# Mutating a minibinder against a Toprim domain protein

The target was a Toprim domain-containing protein from Methanosarcinales.

Target sequence: MGWWEEVRCDERIELLIQTLEELKELSNDGIPIVVEGIRDVRTLRALGIEGQIIHLGHGSVINFAEELGRRYSEIIILTDWDKRGDELSQRIAKSFRALGGKPNTRIRGRFKKLAMRDTKDVEGLYGLFLKISH

Starting minibinder: SPLLKKLGFSEKSQRFLRRLIQSLAKKLSEEDRIELLRQLQQAKNKREFMRVLFSFVKKVIDQEQ

Backbone model:
């Protein structure tokens, strides 16, 4: 009974850590991370992310994304993985790509998948991480 | 890091987790650091270990206001 559920939990934990390690490597390489708010910045700092983190908070999302495209060739988009965060991610990525940039939404997709599992998952681990980001 | 190996964490995960624990310990009060280590030592599996660890991540975030 618990054996199978513990195996799935273990796999998700390793994937979470792998995703965090990959995020840290990309950030250490100088790629900025885009988040929705200051609590997200604090969360990433507490998780050991030391690179540049840029949060929303300045009017138009489209103008924000266009400004990023003028300053950076690559960005990592880590908006919240709810409906609004999905829409923000798509809008930022579209605008950034239109200016020749390379948006990374893959990291966000992994966190979202790990957090929005449709079976009884270890929400205590992933949900805590996601909720701290709010 | 015999605990992390005993719990079955991969070598890459062990390195990340050790660095994260060290980072948290520097940001926590002495009392909270002692409690973090005590609770981590009580963890029986990866799930419990990560729950403890992330609860202290949250504590650090709340302290930074």
């Amino acid at each position: 009974m618990g054996w199978w559920e513990e195996v799935r939990c273990d796999e998700r934990i390793e994937l979470l850590i792998q995703t965090l390690e990959e995020l840290k490597e990309l950030s250490n390489d100088g790629i900025p991370i885009v988040v929705e708010g200051i609590r997200d910045v604090r969360t990433l700092r507490a998780l050991g992310i030391e690179g540049q983190i840029i949060h929303l908070g300045h009017g138009s999302v489209i103008n924000f994304a266009e400004e990023l495209g003028r300053r950076y060739s690559e960005i990592i988009i880590l908006t919240d993985w709810d409906k609004r965060g999905d829409e923000l991610s798509q809008r930022i990525a579209k605008s950034f790509r239109a200016l020749g940039g390379k948006p990374n939404t893959r990291i966000r997709g992994r966190f979202k998948k790990l957090a929005m599992r449709d079976t009884k998952d270890v929400e205590g681990l992933y949900g805590l991480f996601l909720k701290i980001s709010h | 890091s015999p605990l992390l190996k005993k719990l079955g964490f991969s070598e890459k995960s062990q390195r990340f987790l050790r660095r994260l624990i060290q980072s948290l310990a520097k940001k926590l009060s002495e009392e909270d650091r002692i409690e973090l280590l005590r609770q981590l030592q009580q963890a029986k599996n990866k799930r419990e270990f990560m729950r403890v660890l992330f609860s202290f991540v949250k504590k650090v975030i709340d302290q930074e206001q």

Every structure and outcome described here was predicted by computer, and none was measured in an experiment.

## Round 1

The first binder variant was Phe9Leu + Phe16Lys + Lys46Pro. Originally, loop residue Phe9 touched target Ile17, Phe16 in helix 2 covered target Ile17, Leu20 and Glu21, and Lys46 in helix 4 formed a salt bridge with target Glu14.

Predicted affinity fell sharply, and no reliable binding arrangement emerged. A charge against hydrophobic side chains and a proline in a helix were both plausible causes. The starting design remained the incumbent, the best so far and the basis for the next variant.

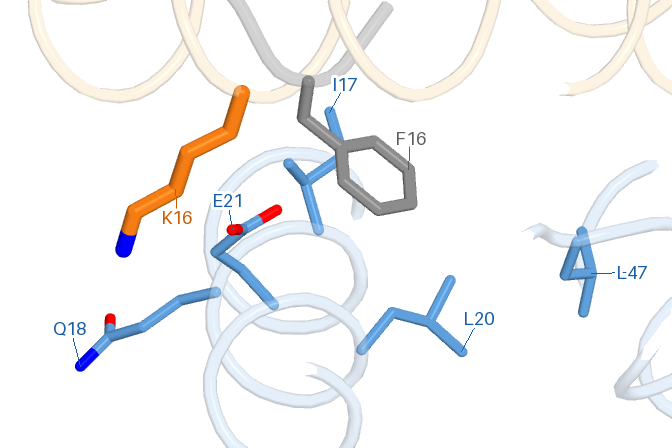
Phe16Lys near target Ile17, Leu20 and Glu21, with the old side chain gray, the new one orange and target residues blue. In every panel, a dashed line is a polar contact in that particular model; the text follows the consensus of the predictions, so the two can differ.

## Round 2

Phe9Ala + Lys58Arg changed the loop's contact with target Ile17 and a helix 4 lysine that grazed target Leu128.

The pair ranked far worse. Arg58 reached target Tyr126, but Ala9 only brushed target Glu14, and contacts with target Asp10 and Arg42 disappeared elsewhere. Alanine may have offered too little in exchange for the ring.

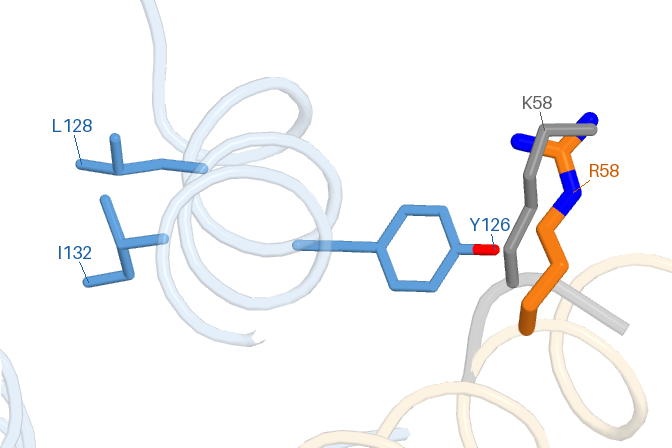
Lys58Arg beside target Tyr126, Leu128 and Ile132.

## Round 3

Next came Met50Val + Ile61Pro + Glu64Met. In helix 4, Met50 had rested on target Ile13, Ile17 and Leu125, and Ile61 on target Arg42, Thr43 and Ala46. Glu64, in the tail, skimmed target Arg42.

This variant came out behind in the prediction. Val50 met target Ile13 and Phe129, but neither Pro61 nor Met64 held a steady contact. Proline, which lacks a backbone hydrogen bond donor, probably unsettled the end of the helix.

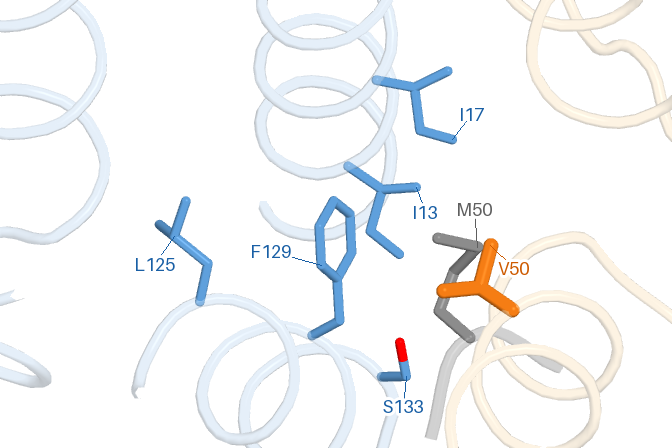
Met50Val among target Ile13, Ile17, Leu125 and Phe129.

## Round 4

Leu17Tyr + Lys46His + Lys58Ile replaced a helix 2 leucine lying against target Ile17, along with the lysines that paired with target Glu14 and grazed target Leu128.

The design ranked far below the incumbent and could not be placed confidently on the target. Tyrosine may have crowded the leucine's site, though there were no dependable contacts to confirm it.

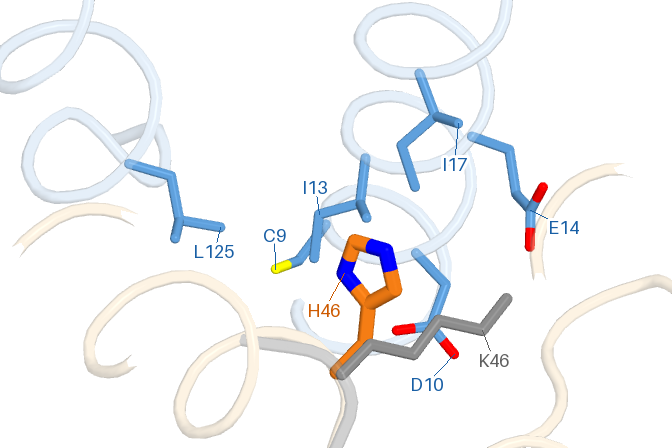
Lys46His, overlaid on the incumbent's pose, near target Asp10, Ile13 and Glu14.

## Round 5

Phe16Tyr + Arg19His + Glu64Met altered the ring over target Ile17, Leu20 and Glu21, plus two marginal contacts: helix 2's Arg19 with target Glu21, and Glu64 with target Arg42.

Predicted affinity rose, and all three mutations entered the incumbent. Tyr16 kept the ring's contacts, added target Lys24 and hydrogen bonded to the backbone of target Leu47. His19 bonded to the backbone of target Gly48, while Met64 lay across target Arg42, Arg45 and Ala46. Adding hydrogen bonds while preserving the aromatic packing likely helped, although no mutation was tested alone.

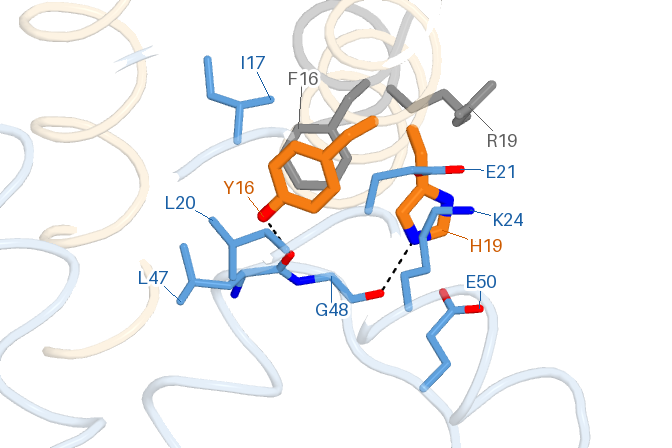
Phe16Tyr + Arg19His with target Ile17, Lys24, Leu47 and Gly48.

## Round 6

Phe9Leu + Lys27His + Met50Lys followed. Phe9 had touched target Ile17, helix 2's Lys27 had bonded to the backbone of target Arg45, and Met50 had sat against target Ile17 and Phe129.

The prediction put this variant far behind. Leu9 and His27 hardly reached the target. Lys50 formed a salt bridge with target Glu14 but lay against target Ile13 and Ile17, where burying a charge may have cost more than the pairing returned.

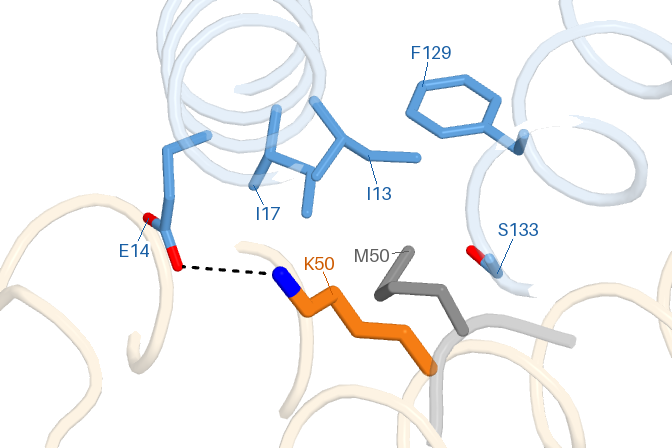
Met50Lys near target Ile13, Glu14 and Ile17.

## Round 7

Lys12Tyr + Ser13Tyr + Tyr16Trp all lay in helix 2. Lys12 had contacted target Gln18 and Glu21, Ser13 had hydrogen bonded to target Glu14, and Tyr16 had spanned from target Ile17 to the Leu47 backbone.

Modelled affinity dropped steeply. Tyr12 found no stable partner, Trp16 retained only target Ile17, and binder Ser10 lost its bonds to target Glu14. Tyr13 pressed on target Glu14 and Ile17, suggesting that the added bulk displaced its neighbours.

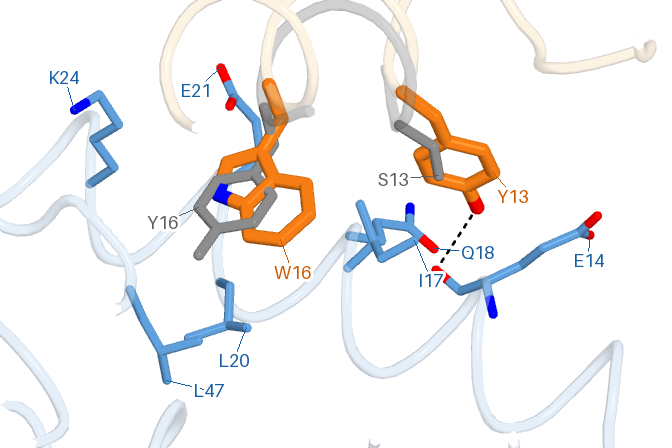
Tyr16Trp + Ser13Tyr facing target Glu14, Ile17 and Glu21.

## Round 8

Ser13Arg + Arg47Tyr + Phe54Tyr changed the serine beside target Glu14 and two helix 4 residues. Arg47 had touched target Met1, Cys9, Ser133 and His134, while Phe54 had nestled among target Leu47, Tyr126, Phe129 and Leu130.

The result ranked much worse, with no convincing bound structure. Possible causes included a long, charged side chain at position 13 and a hydroxyl in the hydrophobic site around position 54.

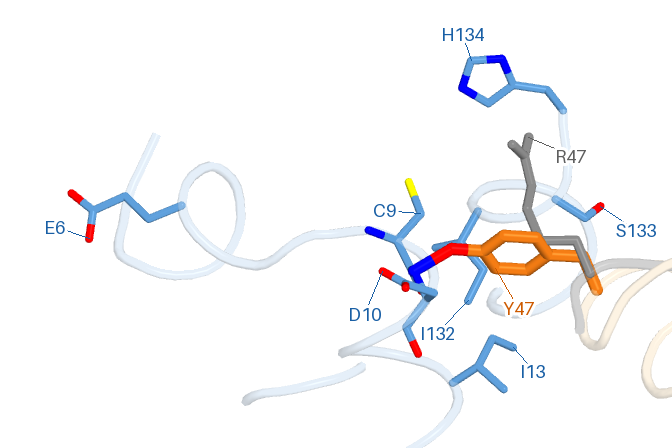
Arg47Tyr near target Cys9, Ser133 and His134.

## Round 9

Phe9Arg + Met50Leu + Phe54Val replaced three hydrophobic residues. The first two had shared target Ile17, and the third had filled the space between target Leu47 and the helix carrying Phe129.

Predicted affinity was essentially unchanged, so the incumbent stayed. Arg9 formed a salt bridge with target Asp10, Leu50 touched target Ile13 and Ser133, and Val54 kept the ring's partners except target Leu47. The new charge pair may have offset lost packing.

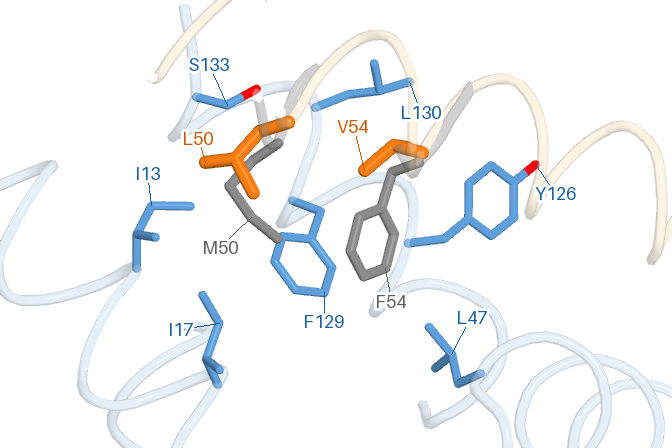
Phe54Val + Met50Leu among target Ile13, Leu47, Tyr126 and Phe129.

## Round 10

Lys12Gly + Met50Gln + Phe54Leu changed the lysine on target Gln18 and Glu21, and both helix 4 residues touching target Phe129.

This combination came out far behind in the prediction. Gly12 scarcely touched the target, Gln50 lay on target Ile13 and Ile17, and binder His19 lost target Gly48. Leu54 had the same partners as the tolerated valine, so suspicion fell more on the polar glutamine or the helix-loosening glycine.

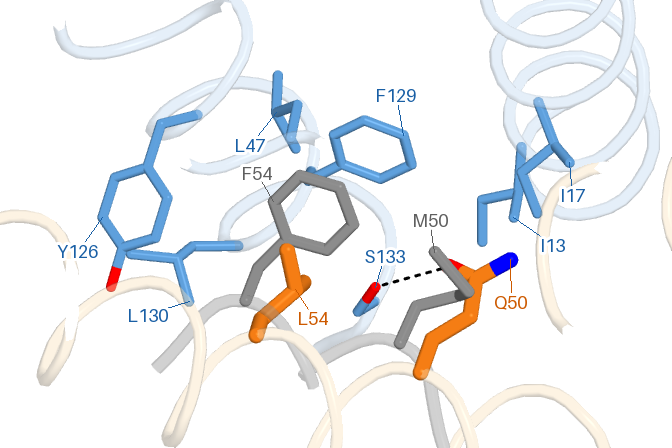
Phe54Leu + Met50Gln with target Ile13, Ile17, Tyr126 and Phe129.

## Round 11

Ser13Ala + Ile61Tyr exchanged the serine bonded to target Glu14 and the isoleucine resting on target Thr43, Ala46 and Tyr126.

The pair ranked better and was carried forward. Ala13 gave up the hydrogen bond but still touched target Ile17. Tyr61 leaned on target Arg42 and Thr43, with a backbone hydrogen bond to that arginine. Alanine's preference for helices, the new contacts at position 61, or both could explain the gain.

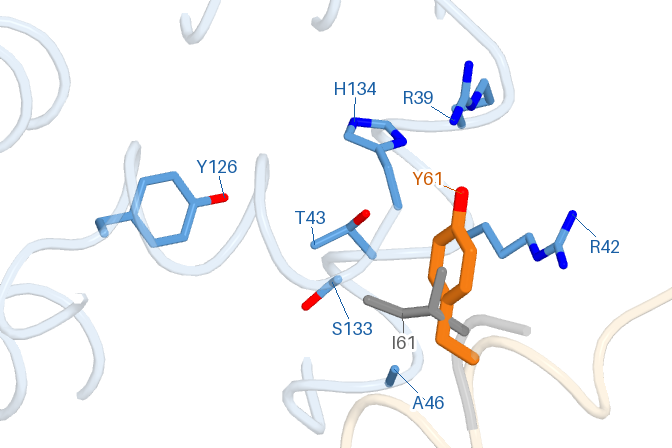
Ile61Tyr beside target Arg42, Thr43, Ala46 and Tyr126.

## Round 12

His19Leu + Ser23Glu + Tyr61Ile came next. His19 had bonded to target Gly48, Ser23 in helix 2 had brushed the same glycine, and Tyr61 had engaged target Arg42 and Thr43.

Predicted affinity fell. Leu19 kept only target Lys24, Ile61 lacked the bond to target Arg42, and Glu23 sat near target Glu50. Lost hydrogen bonds and repulsion between like charges probably both contributed.

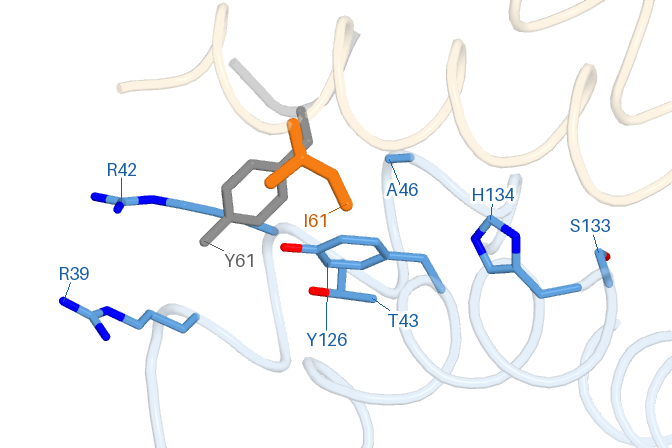
Tyr61Ile near target Arg42, Thr43 and Ala46.

## Round 13

Ser23Val + Met50Val + Asp62His involved three lightly engaged residues. Ser23 had grazed target Gly48, Met50 by now touched only target Ile17, and helix 4's Asp62 had skimmed target Arg42.

The variant came out ahead in the prediction and became the incumbent. Val23 settled on target Gly48 and Val50 on target Ile13, Phe129 and Ser133, while His62 stayed peripheral. Binder Phe54 and Lys58 gained target Leu130, and binder Arg47 paired with target Glu6. The compact Val50 may have let helix 4 seat better, a benefit perhaps masked by proline in round 3.

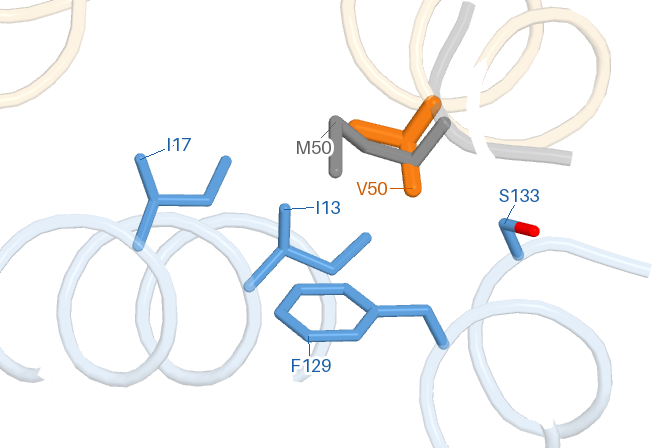
Met50Val against target Ile13, Phe129 and Ser133.

## Round 14

Val50Gln + Lys58Ile replaced the valine on target Ile13, Phe129 and Ser133 and the lysine along target Tyr126 and Leu130.

Computed affinity plunged, leaving no trustworthy model of the complex. Glutamine plausibly suited this largely hydrophobic patch poorly, but both mutations had appeared in earlier large declines, so either could have been responsible.

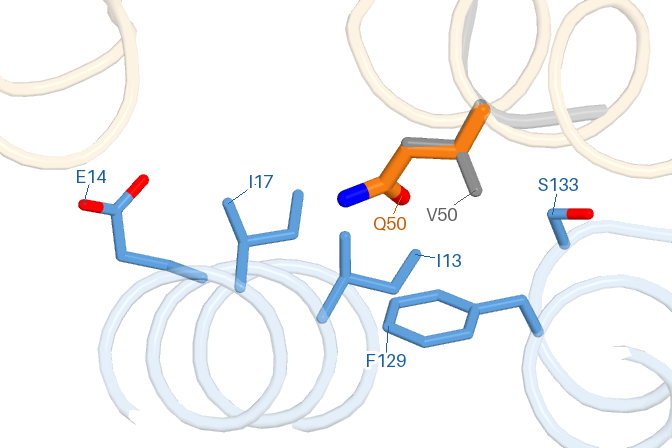
Val50Gln, overlaid on the incumbent's pose, near target Ile13, Phe129 and Ser133.

## Round 15

Leu17Lys + Arg51Glu changed the leucine against target Ile17 and a helix 4 arginine at the fringe of target Leu130, Ser133 and His134.

The variant ranked far worse, and its placement was uncertain. Putting a charge against target Ile17 seemed the likelier problem, although the charge reversal at position 51 could also have mattered.

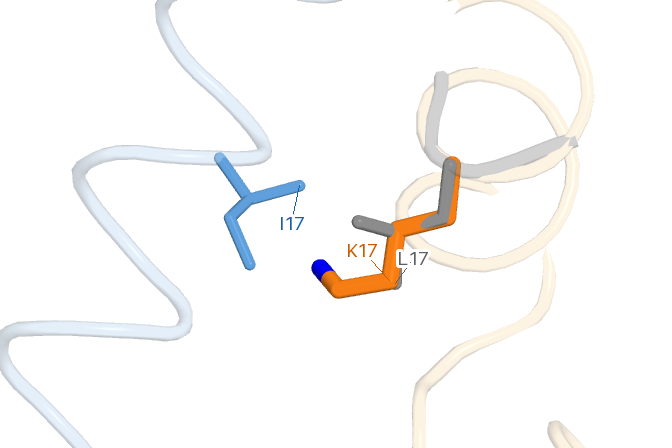
Leu17Lys, overlaid on the incumbent's pose, beside target Ile17.

## Round 16

Leu17Arg + Tyr61Arg + Met64Phe revisited the leucine on target Ile17. Tyr61 had contacted target Arg42, Thr43, Glu123 and Tyr126, and Met64 had covered target Arg42, Arg45 and Ala46.

In the prediction, this design trailed by a wide margin and had no well-defined binding mode. Arginine may have disrupted hydrophobic packing at position 17 or been repelled by target Arg42 at position 61.

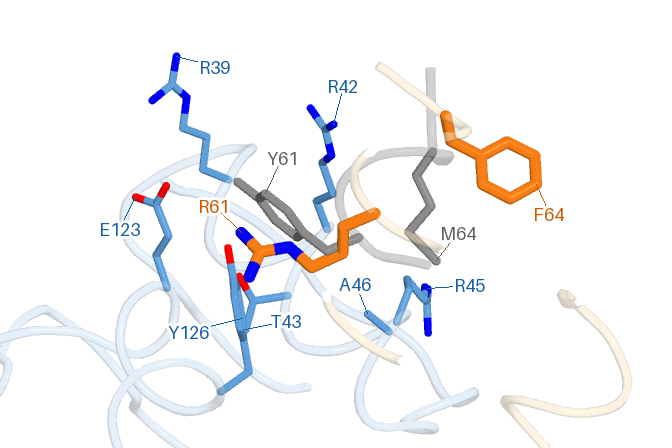
Tyr61Arg + Met64Phe, overlaid on the incumbent's pose, near target Arg42, Arg45 and Glu123.

## Round 17

Ala13Gln + Lys46Leu swapped the alanine on target Ile17 and the lysine that touched target Asp10 and paired with target Glu14.

The variant ranked about level with the incumbent and was not adopted. Gln13 bonded to the backbone of target Glu14, and Leu46 rested on target Asp10, Ile13 and Glu14. These gains apparently balanced the loss of the salt bridge and of binder Ser10's hydrogen bonds.

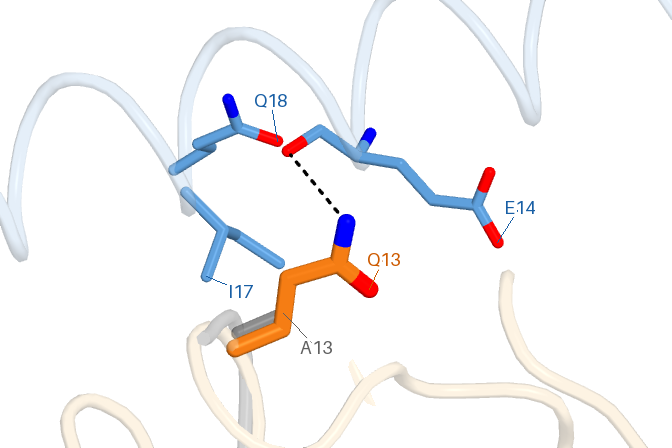
Ala13Gln with target Glu14, Ile17 and Gln18.

## The final design

The best design came from round 13 and ranked far better than the start. It carried Ser13Ala + Phe16Tyr + Arg19His + Ser23Val + Met50Val + Ile61Tyr + Asp62His + Glu64Met, and its interface was predicted with confidence.

Final sequence: SPLLKKLGFSEKAQRYLRHLIQVLAKKLSEEDRIELLRQLQQAKNKREFVRVLFSFVKKVYHQMQ

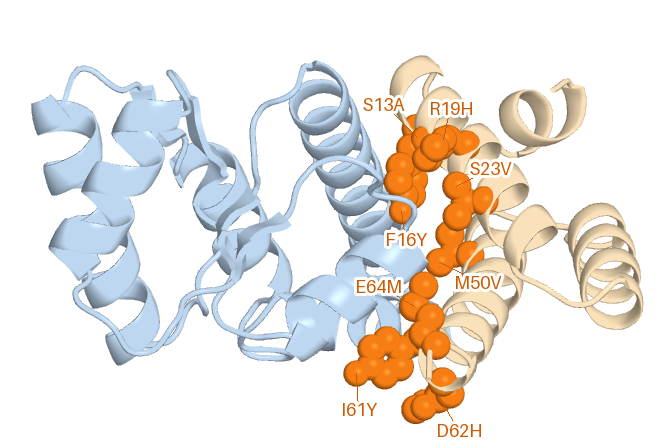
The final complex, with the target pale blue, the binder pale orange and side chains that differ from the start as orange spheres.

## What this target wants

Because mutations always came in groups, preferences at single positions are inferences. On binder helix 2, the predictions favored Ala13, Tyr16 and Leu17 around target Ile17, with Leu20 and Val23 covering target Leu47 and Gly48. Binder Tyr16 and His19 added hydrogen bonds to the backbone there.

Along helix 4 and the tail, they favored a compact hydrophobic residue at position 50, nonpolar side chains at 54 and 57, and Tyr61 and Met64 around target Arg42. At the rim, binder Lys12, Arg15, Lys46 and Arg47 complemented the target's glutamates.

The predictions disfavored variants with charged residues at binder positions 16 or 17, lysine or glutamine at 50, tyrosine or arginine at 13, an acid facing target Glu50, or proline in helix 4.